# A minibinder at the surface of a DUF427 protein

The target was a bacterial DUF427 domain-containing protein.

Target sequence: MTVAPRLQPREATAPQLVNVLHSPKRVRVKFGGRTIADSRNVLVLRSNHFLPIYFFPPSAVDPSVLKPSLHREPHPVGGETAYWDIDSGDRRSANAAWSFVSPPDENLAPLAGRIAFTWKAVDQWFEEEEEVFVHARDPYARIDVLQSSSHLQIWFDGEPIADSHRPVLLFETHLPTRFYLPAEDIRLERLTASVTTTRCPYKGIASYWSGLLSDGSVRPDIAWSYRDPIEEMPKIKGLIAFYPQAVERIHLDGEPVA

Starting binder: MTRAERRAFARKALAEVDRFLDSGDFDLEELRREGERIREEAGDLSEEEREALFEVLLEVAEEALRPPDSLYTLRLKGQAAIYIAYPGAYR

Predicted complex (target, then binder):
Amino acid sequence: MTVAPRLQPREATAPQLVNVLHSPKRVRVKFGGRTIADSRNVLVLRSNHFLPIYFFPPSAVDPSVLKPSLHREPHPVGGETAYWDIDSGDRRSANAAWSFVSPPDENLAPLAGRIAFTWKAVDQWFEEEEEVFVHARDPYARIDVLQSSSHLQIWFDGEPIADSHRPVLLFETHLPTRFYLPAEDIRLERLTASVTTTRCPYKGIASYWSGLLSDGSVRPDIAWSYRDPIEEMPKIKGLIAFYPQAVERIHLDGEPVA
Amino acid sequence: MTRAERRAFARKALAEVDRFLDSGDFDLEELRREGERIREEAGDLSEEEREALFEVLLEVAEEALRPPDSLYTLRLKGQAAIYIAYPGAYR
């Protein structure tokens, strides 16, 4: 008799894994034209299930901007959570700062009393002198960008759309391999520029292309490119990558990858 | 909400999140607003129902993982689960 696999109880498996790490970087937060937090002693809460969060020592936060809030919403990881508005005089951001009062797990104890900020509730974030967008960088994230001579083939809507022997392969922690191609190796007539842009804290601003289907319809945003990537990622500048789920198939040296 | 209803809600919710993530046209604030919209479909929940919903959202997100899904995709689904079950967090 064969029994289908089923989800184990959380305490019987490795459930959410959270880590609290010390970051050696100087992290600053700006709001209303002011630096409201500045420390080289931040902790990072990281998890397989959540984006990383910076936690500041309270001594590193400008107390003149913190206004207590009556908002109470427990955090699913840190439990009871206290909130503050941030008020720069000209502007006020409701519930923008918060702190775990008494985190339930011992491994979270270092976070108690430290202050975190909701990313979009403040104006800017800096790691050293460089602005960080979207979310805190995960200190365990690694990106290798490597020139390859492998044969990459991509099919879209029943036909080849790309064929290259010079893809640039990008290996990022916990992400599938990305295959970046020079435009010359792509059937660009099958693509149309999109107004969509997104931002990655590790790569910069991505521009998008949509795919033209044979029935005359358009599949939105099937490919992206970093036209002006951050200085750490020069090898992907101007190259185009495709979403595997938006194309028919991708082969690397004749083997399906996706 | 019964347990079966909670799982059905979670599957529908994460399918909506998957379509949102697959569009390639969002930022985290947009994901937060999508999570709030999805939460409204659940109606009022007690604290215990909210905790149960969050746990089921994470269970369903993990069940749906398959190659080539990534840990970053799981993190975004987990972030969405916070926005759905705890819409006041990060507000």
């Amino acid at each position: 008799m064969t029994v289908a696999p089923r989800l184990q109880p959380r305490e019987a498996t490795a459930p959410q894994l959270v880590n609290v790490l010390h970051s050696p970087k100087r992290v600053r937060v700006k709001f209303g034209g002011r630096t409201i937090a500045d420390s080289r002693n931040v902790l990072v809460l990281r998890s397989n299930h959540f984006l990383p969060i910076y936690f500041f020592p309270p001594s590193a936060v400008d107390p003149s901007v913190l206004k207590p809030s009556l908002h109470r919403e427990p955090h699913p990881v840190g439990g009871e959570t206290a909130y503050w508005d941030i008020d720069s005089g000209d502007r006020r951001s409701a519930n923008a700062a918060w702190s775990f009062v008494s985190p339930p797990d011992e491994n979270l104890a270092p976070l108690a009393g430290r202050i975190a900020f909701t990313w979009k509730a403040v104006d800017q974030w800096f790691e050293e002198e460089e602005e960080v967008f979207v979310h805190a960088r995960d200190p365990y994230a690694r990106i290798d960008v490597l020139q390859s001579s492998s044969h990459l083939q991509i099919w879209f809507d029943g036909e080849p759309i790309a064929d290259s022997h010079r893809p640039v392969l990008l290996f990022e922690t916990h992400l599938p391999t990305r295959f970046y191609l020079p435009a010359e190796d792509i059937r660009l007539e099958r693509l149309t520029a999109s107004v969509t842009t997104t931002r990655c804290p590790y790569k910069g601003i991505a521009s998008y292309w949509s795919g033209l289907l044979s029935d005359g319809s358009v599949r939105p945003d099937i490919a992206w490119s970093y036209r002006d990537p951050i200085e750490e990622m020069p090898k992907i500048k101007g190259l185009i990558a495709f979403y595997p789920q938006a194309v028919e198939r991708i082969h690397l040296d004749g083997e399906p990858v996706a | 909400m019964t347990r079966a209803e909670r799982r059905a809600f979670a599957r529908k919710a994460l399918a909506e999140v998957d379509r949102f993530l697959d569009s390639g046209d969002f930022d985290l604030e947009e994901l937060r607003r999508e999570g709030e919209r999805i939460r409204e479909e659940a109606g009022d929940l007690s604290e215990e129902e909210r905790e149960a919903l969050f746990e089921v959202l994470l269970e369903v997100a993990e069940e749906a993982l398959r190659p080539p899904d990534s840990l970053y995709t799981l993190r975004l689904k987990g972030q969405a689960a916070i926005y759905i079950a705890y819409p006041g967090a990060y507000r």

Nothing was measured in an assay; all structures and effects on binding were model predictions.

## Helix 4 and the target's His49 and Pro76 loops

The first step, E59L/L71I, gave much lower predicted affinity than the start. Binder Leu71 had rested against target Asn48 and His174, sharing a backbone hydrogen bond with the latter, while binder Glu59 had no stable partner. The variant could not be placed reliably, leaving the cause open.

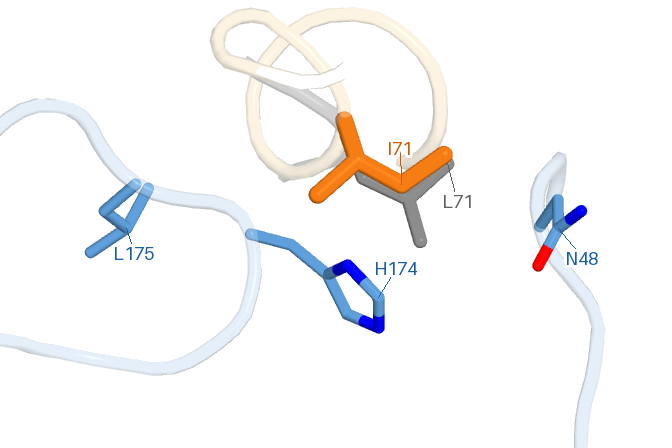
L71I overlaid on the earlier pose near target Asn48, His174 and Leu175, with the old side chain gray, the new one orange and target residues blue. Only one of the repeated predictions is pictured each time, with dashes for its possible hydrogen bonds; some don't hold up in repeat predictions, and the text doesn't count them.

S23N/L74Q/R75T lowered predicted affinity. Binder Ser23 had no consistent contact, but Leu74 had leaned on target His49, and Arg75 had bonded to the target's Asp138 and Ser47 backbone. No dependable complex emerged; threonine may have been too short to reach these polar partners.

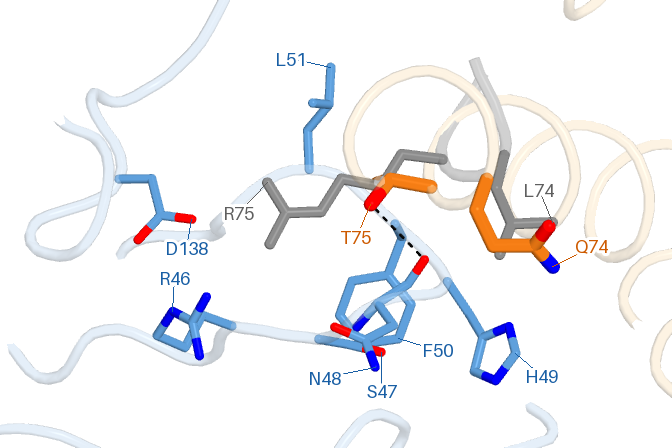
R75T and L74Q beside target Ser47, His49 and Asp138.

With A61F/I82V/A89I, predicted affinity was far lower. Binder Ile82 had covered target Phe50 and Pro76, whereas Ala89 only grazed the target and Ala61 made no lasting contact. Valine may have filled the hydrophobic patch less well, or the bulkier replacements may have interfered, but the variant's placement was uncertain.

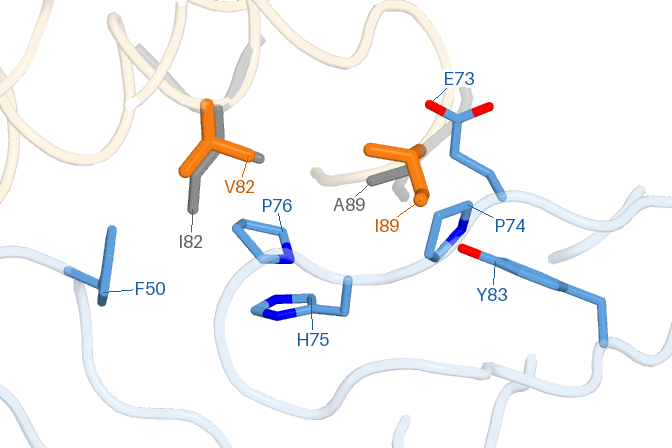
A89I and I82V overlaid on the earlier pose near target Phe50, Pro76 and Tyr83.

D25Y/R50E/F54E also left predicted affinity much lower, with no trustworthy structure. Binder Arg50 had formed a salt bridge with target Glu73, Phe54 had lain against target Phe50 and Pro76, and Asp25 had touched target Thr196. The glutamates plausibly turned an attraction into repulsion and put charge on a nonpolar surface.

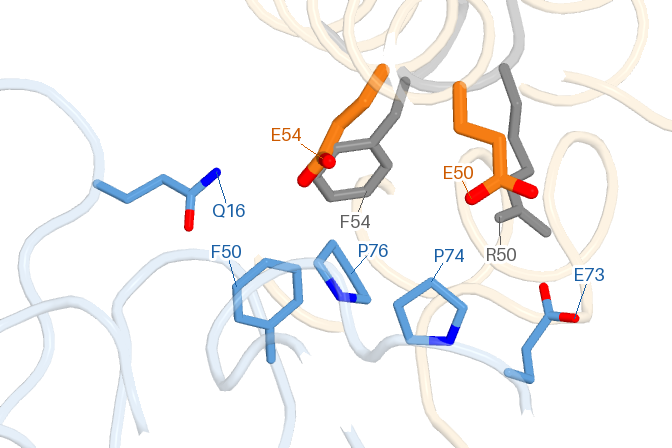
F54E and R50E overlaid on the earlier pose near target Phe50, Glu73 and Pro76.

After D22Q/Y86W, predicted affinity was again far lower, so the start remained the running best. Binder Asp22 had no regular partner, while Tyr86 had sat against target Pro74 and Pro76. Aromatic rings often suit prolines, but tryptophan may have been too large here; no reliable pose was available to check this.

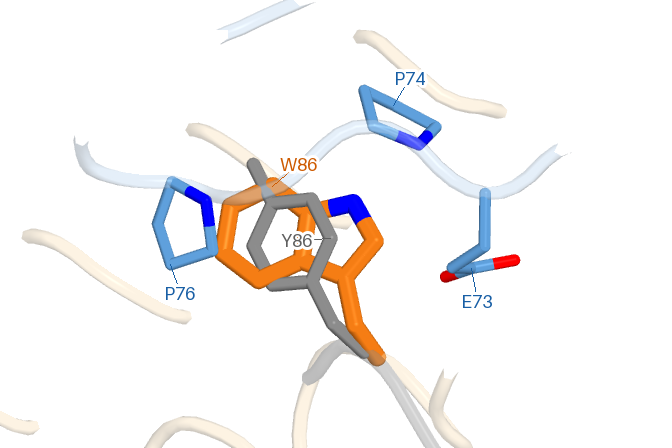
Y86W overlaid on the earlier pose near target Glu73, Pro74 and Pro76.

F54Y/L76I/Y90E gave higher predicted affinity and became the running best. Binder Tyr54 kept the contact with target Pro76 but lost Phe50, and Ile76 newly reached target Leu51. Binder Glu90 preserved the contact with target Trp98 and the hydrogen bond to His75, adding backbone hydrogen bonds to Tyr83 and Thr118. Binder Gln79 also gained a backbone bond to target His49. Both the new packing and a better anchored tail may have contributed.

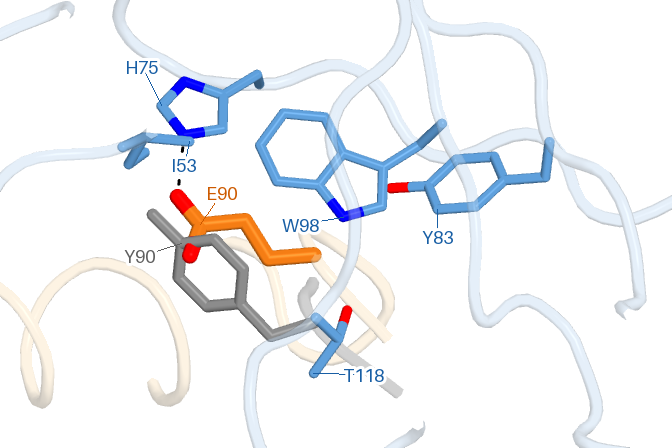
Y90E among target His75, Tyr83, Trp98 and Thr118.

G24V/R75Q/I82D lowered predicted affinity sharply and was discarded. Binder Gly24 had skimmed target Thr196 to Thr198, Arg75 had paired with target Asp138, and Ile82 had covered target Phe50 and Pro76. Aspartate on that nonpolar patch was a plausible liability, although the model settled on no clear arrangement.

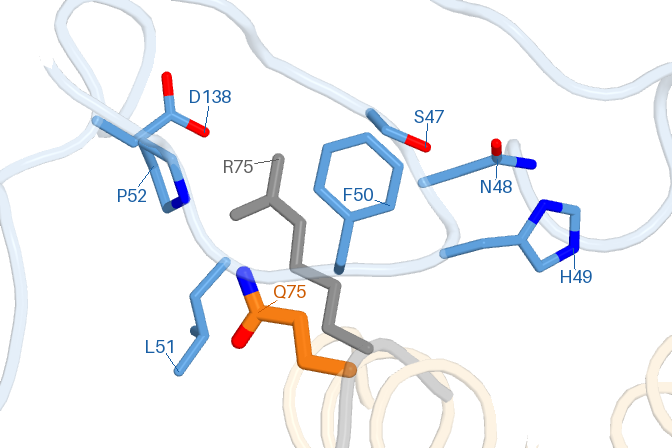
R75Q overlaid on the earlier pose near target Ser47, Phe50, Leu51 and Asp138.

## Polar contacts around target Lys120, His49 and Asp138

With E29D/E51L/L71H, predicted affinity was higher, and all three replacements were carried forward. Binder Asp29 formed a salt bridge with target Lys120, which glutamate had only brushed, and Leu51 came just within reach of target Pro76. Binder His71 kept the packing and backbone bond with target His174 but lost Asn48. The new charge pair offered one explanation, though it was not tested alone.

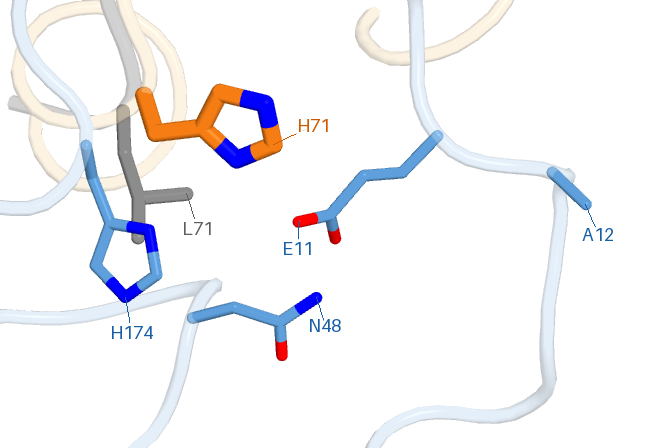
L71H near target Glu11, Asn48 and His174.

E63R/L74H gave lower predicted affinity and was not kept. Binder position 63 had no stable contact before or after. Binder His74 retained leucine's packing against target His49 and added a hydrogen bond, but binder Glu62 lost its own bond to that residue, suggesting competition for one partner.

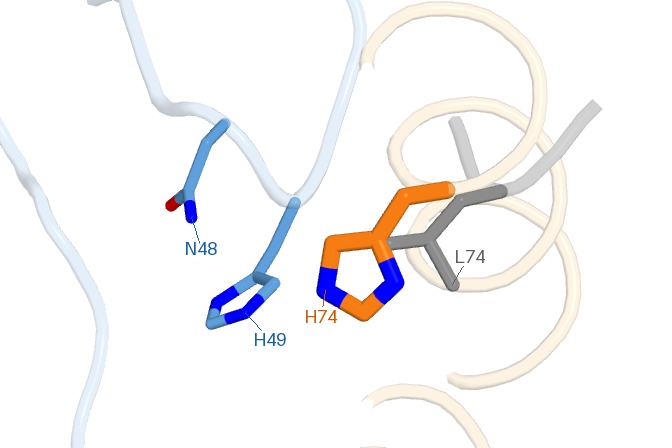
L74H beside target Asn48 and His49.

E62D/R75Q raised predicted affinity and became the running best. Binder Asp62 still bonded to target His49. Gln75 kept the bond to the target's Ser47 backbone, exchanged the Asp138 salt bridge for a hydrogen bond, and removed a positive charge near target Arg46. The pose shifted: binder Leu65, Arg66 and Pro67 engaged target Leu175, Tyr243 and Tyr208, respectively, while binder His71 stopped packing against target His174. Reduced repulsion and a broader interface may both have helped. The earlier loss involving R75Q therefore probably reflected its companion replacements or its background.

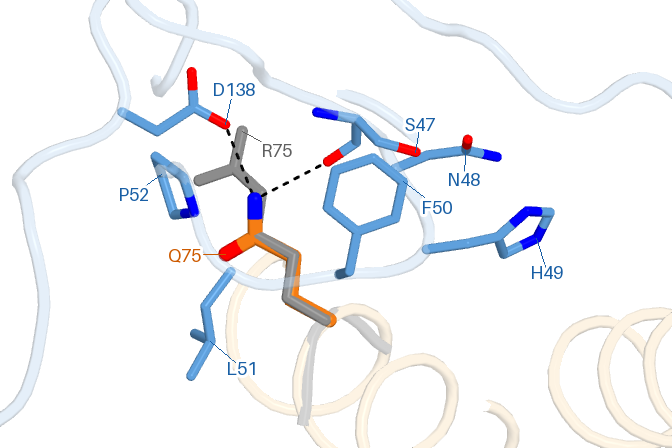
R75Q near target Ser47, Phe50, Leu51 and Asp138, with the old binder overlaid on the new pose.

## The binder's loops, tail and adjoining helices

G24E/A89D made predicted affinity much lower. Where glycine had scarcely met the target, binder Glu24 formed salt bridges with target Arg178 and Lys203 and hydrogen bonds with Tyr180 and Trp224. However, the binder moved, the newly acquired contacts of its residues 65 to 67 disappeared, and Asp89 only grazed target His75, against which alanine had packed. The added polar contacts apparently did not compensate.

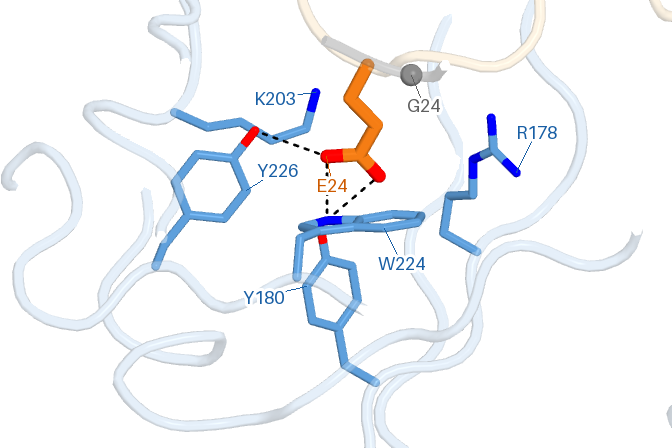
G24E near target Arg178, Tyr180, Lys203 and Trp224, with the old binder overlaid on the new pose.

For D27S/E63M/R91K, predicted affinity was far below that of the running best. Binder Ser27 gave up the salt bridge to target Lys120, and Lys91 lost the backbone hydrogen bond to target His71. Binder Met63 reached target Pro9, but Leu65 and Pro67 lost contacts with target Leu175, Tyr208 and Trp224. Several anchors thus seemed to loosen together.

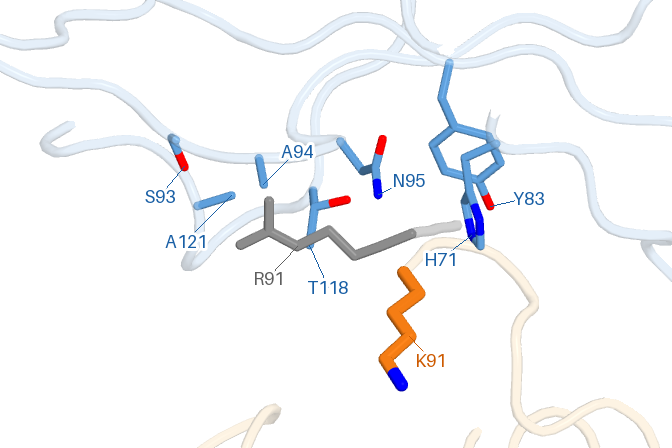
R91K near target His71, Tyr83, Asn95 and Thr118.

R50F/P68F/I76R yielded much lower predicted affinity and no credible complex. Binder Arg50 had paired with target Glu73, Pro68 had fitted against target Thr198, Arg199 and Cys200, and Ile76 had met target Leu51. A lost salt bridge, a less rigid loop or charge beside a leucine could each have been responsible.

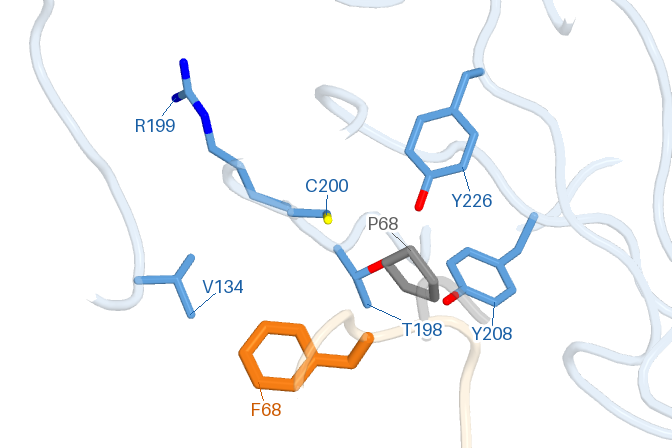
P68F near target Thr198, Arg199, Cys200 and Tyr208.

L28K/E59D/Q79R likewise lowered predicted affinity greatly, leaving the pose unresolved. Binder Leu28 had packed against target Leu51, Gln79 had bonded to the target backbone at His49 and Leu51, and Glu59 had only skirted target Thr13 and Ala14. Two positive side chains probably suited the surroundings of target Leu51 poorly.

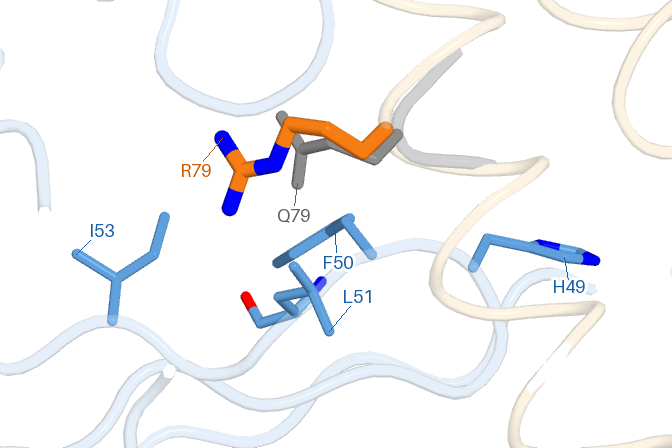
Q79R overlaid on the earlier pose near target His49, Phe50 and Leu51.

With A64S/P67F/R91L, predicted affinity was far lower, and the running best stood. Binder Phe67 lost proline's hold on target Tyr208 and Trp224, and Ser64 lost a faint contact with target Tyr243. Binder Leu91 met target Phe50 instead of bonding to target His71. As the pose shifted, binder residues 70, 71 and 75 gained packing while 65, 66 and 68 lost some, consistent with a dislodged loop.

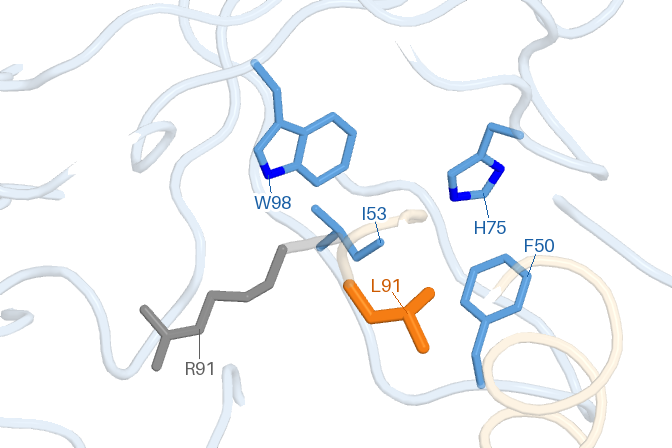
R91L near target Phe50, His75 and Trp98, with the old binder overlaid on the new pose.

## The whole interface

The best design overall carried E29D/E51L/F54Y/E62D/L71H/R75Q/L76I/Y90E. Its predicted affinity was much higher than that of the start, and its interface was modelled with confidence.

Final binder: MTRAERRAFARKALAEVDRFLDSGDFDLDELRREGERIREEAGDLSEEERLALYEVLLEVADEALRPPDSHYTLQIKGQAAIYIAYPGAER

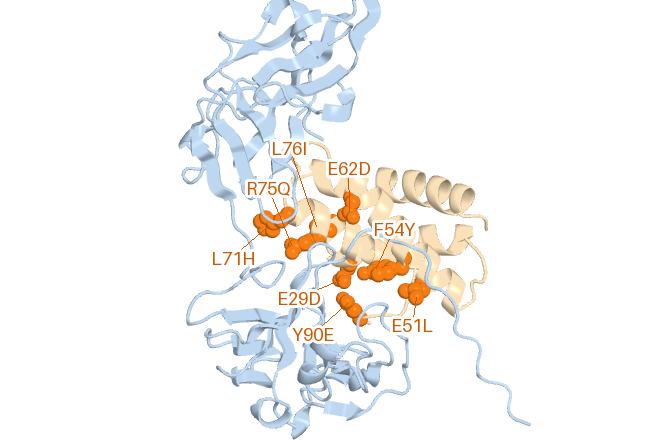
The final complex, with the target pale blue, the binder pale orange and side chains that differ from the start as orange spheres.

Because replacements always came in groups, preferences at single positions remained inferences. The predictions favored nonpolar cover for the target's Phe50, Leu51, Pro74 and Pro76, supplied by binder Leu28, Ile76 and Ile82 and the rings of Tyr54 and Tyr86. Around target His49, they favored binder Leu58 and Leu74 for packing, Asp62 for hydrogen bonding, and neutral Gln75 and Gln79 to engage the target backbone.

Complementary charges flanked this centre: binder Asp27 and Asp29 by target Lys120, Arg50 by target Glu73, and the unvaried Asp69 by target Arg178. The favored pose seated the binder's Leu65 to Pro68 loop with both prolines intact, and set binder His71 and Tyr72 against target Tyr202. The binder's tail was held through a small Ala89 and hydrogen bonds from Glu90 and Arg91.

The predictions disfavored variants that put charge on the nonpolar patches, removed the salt bridges of binder Asp27 or Arg50, or enlarged binder Gly24, Pro67, Pro68, Tyr86 or Ala89. New contacts brought no predicted benefit when the binder's proline loop lost its hold in exchange.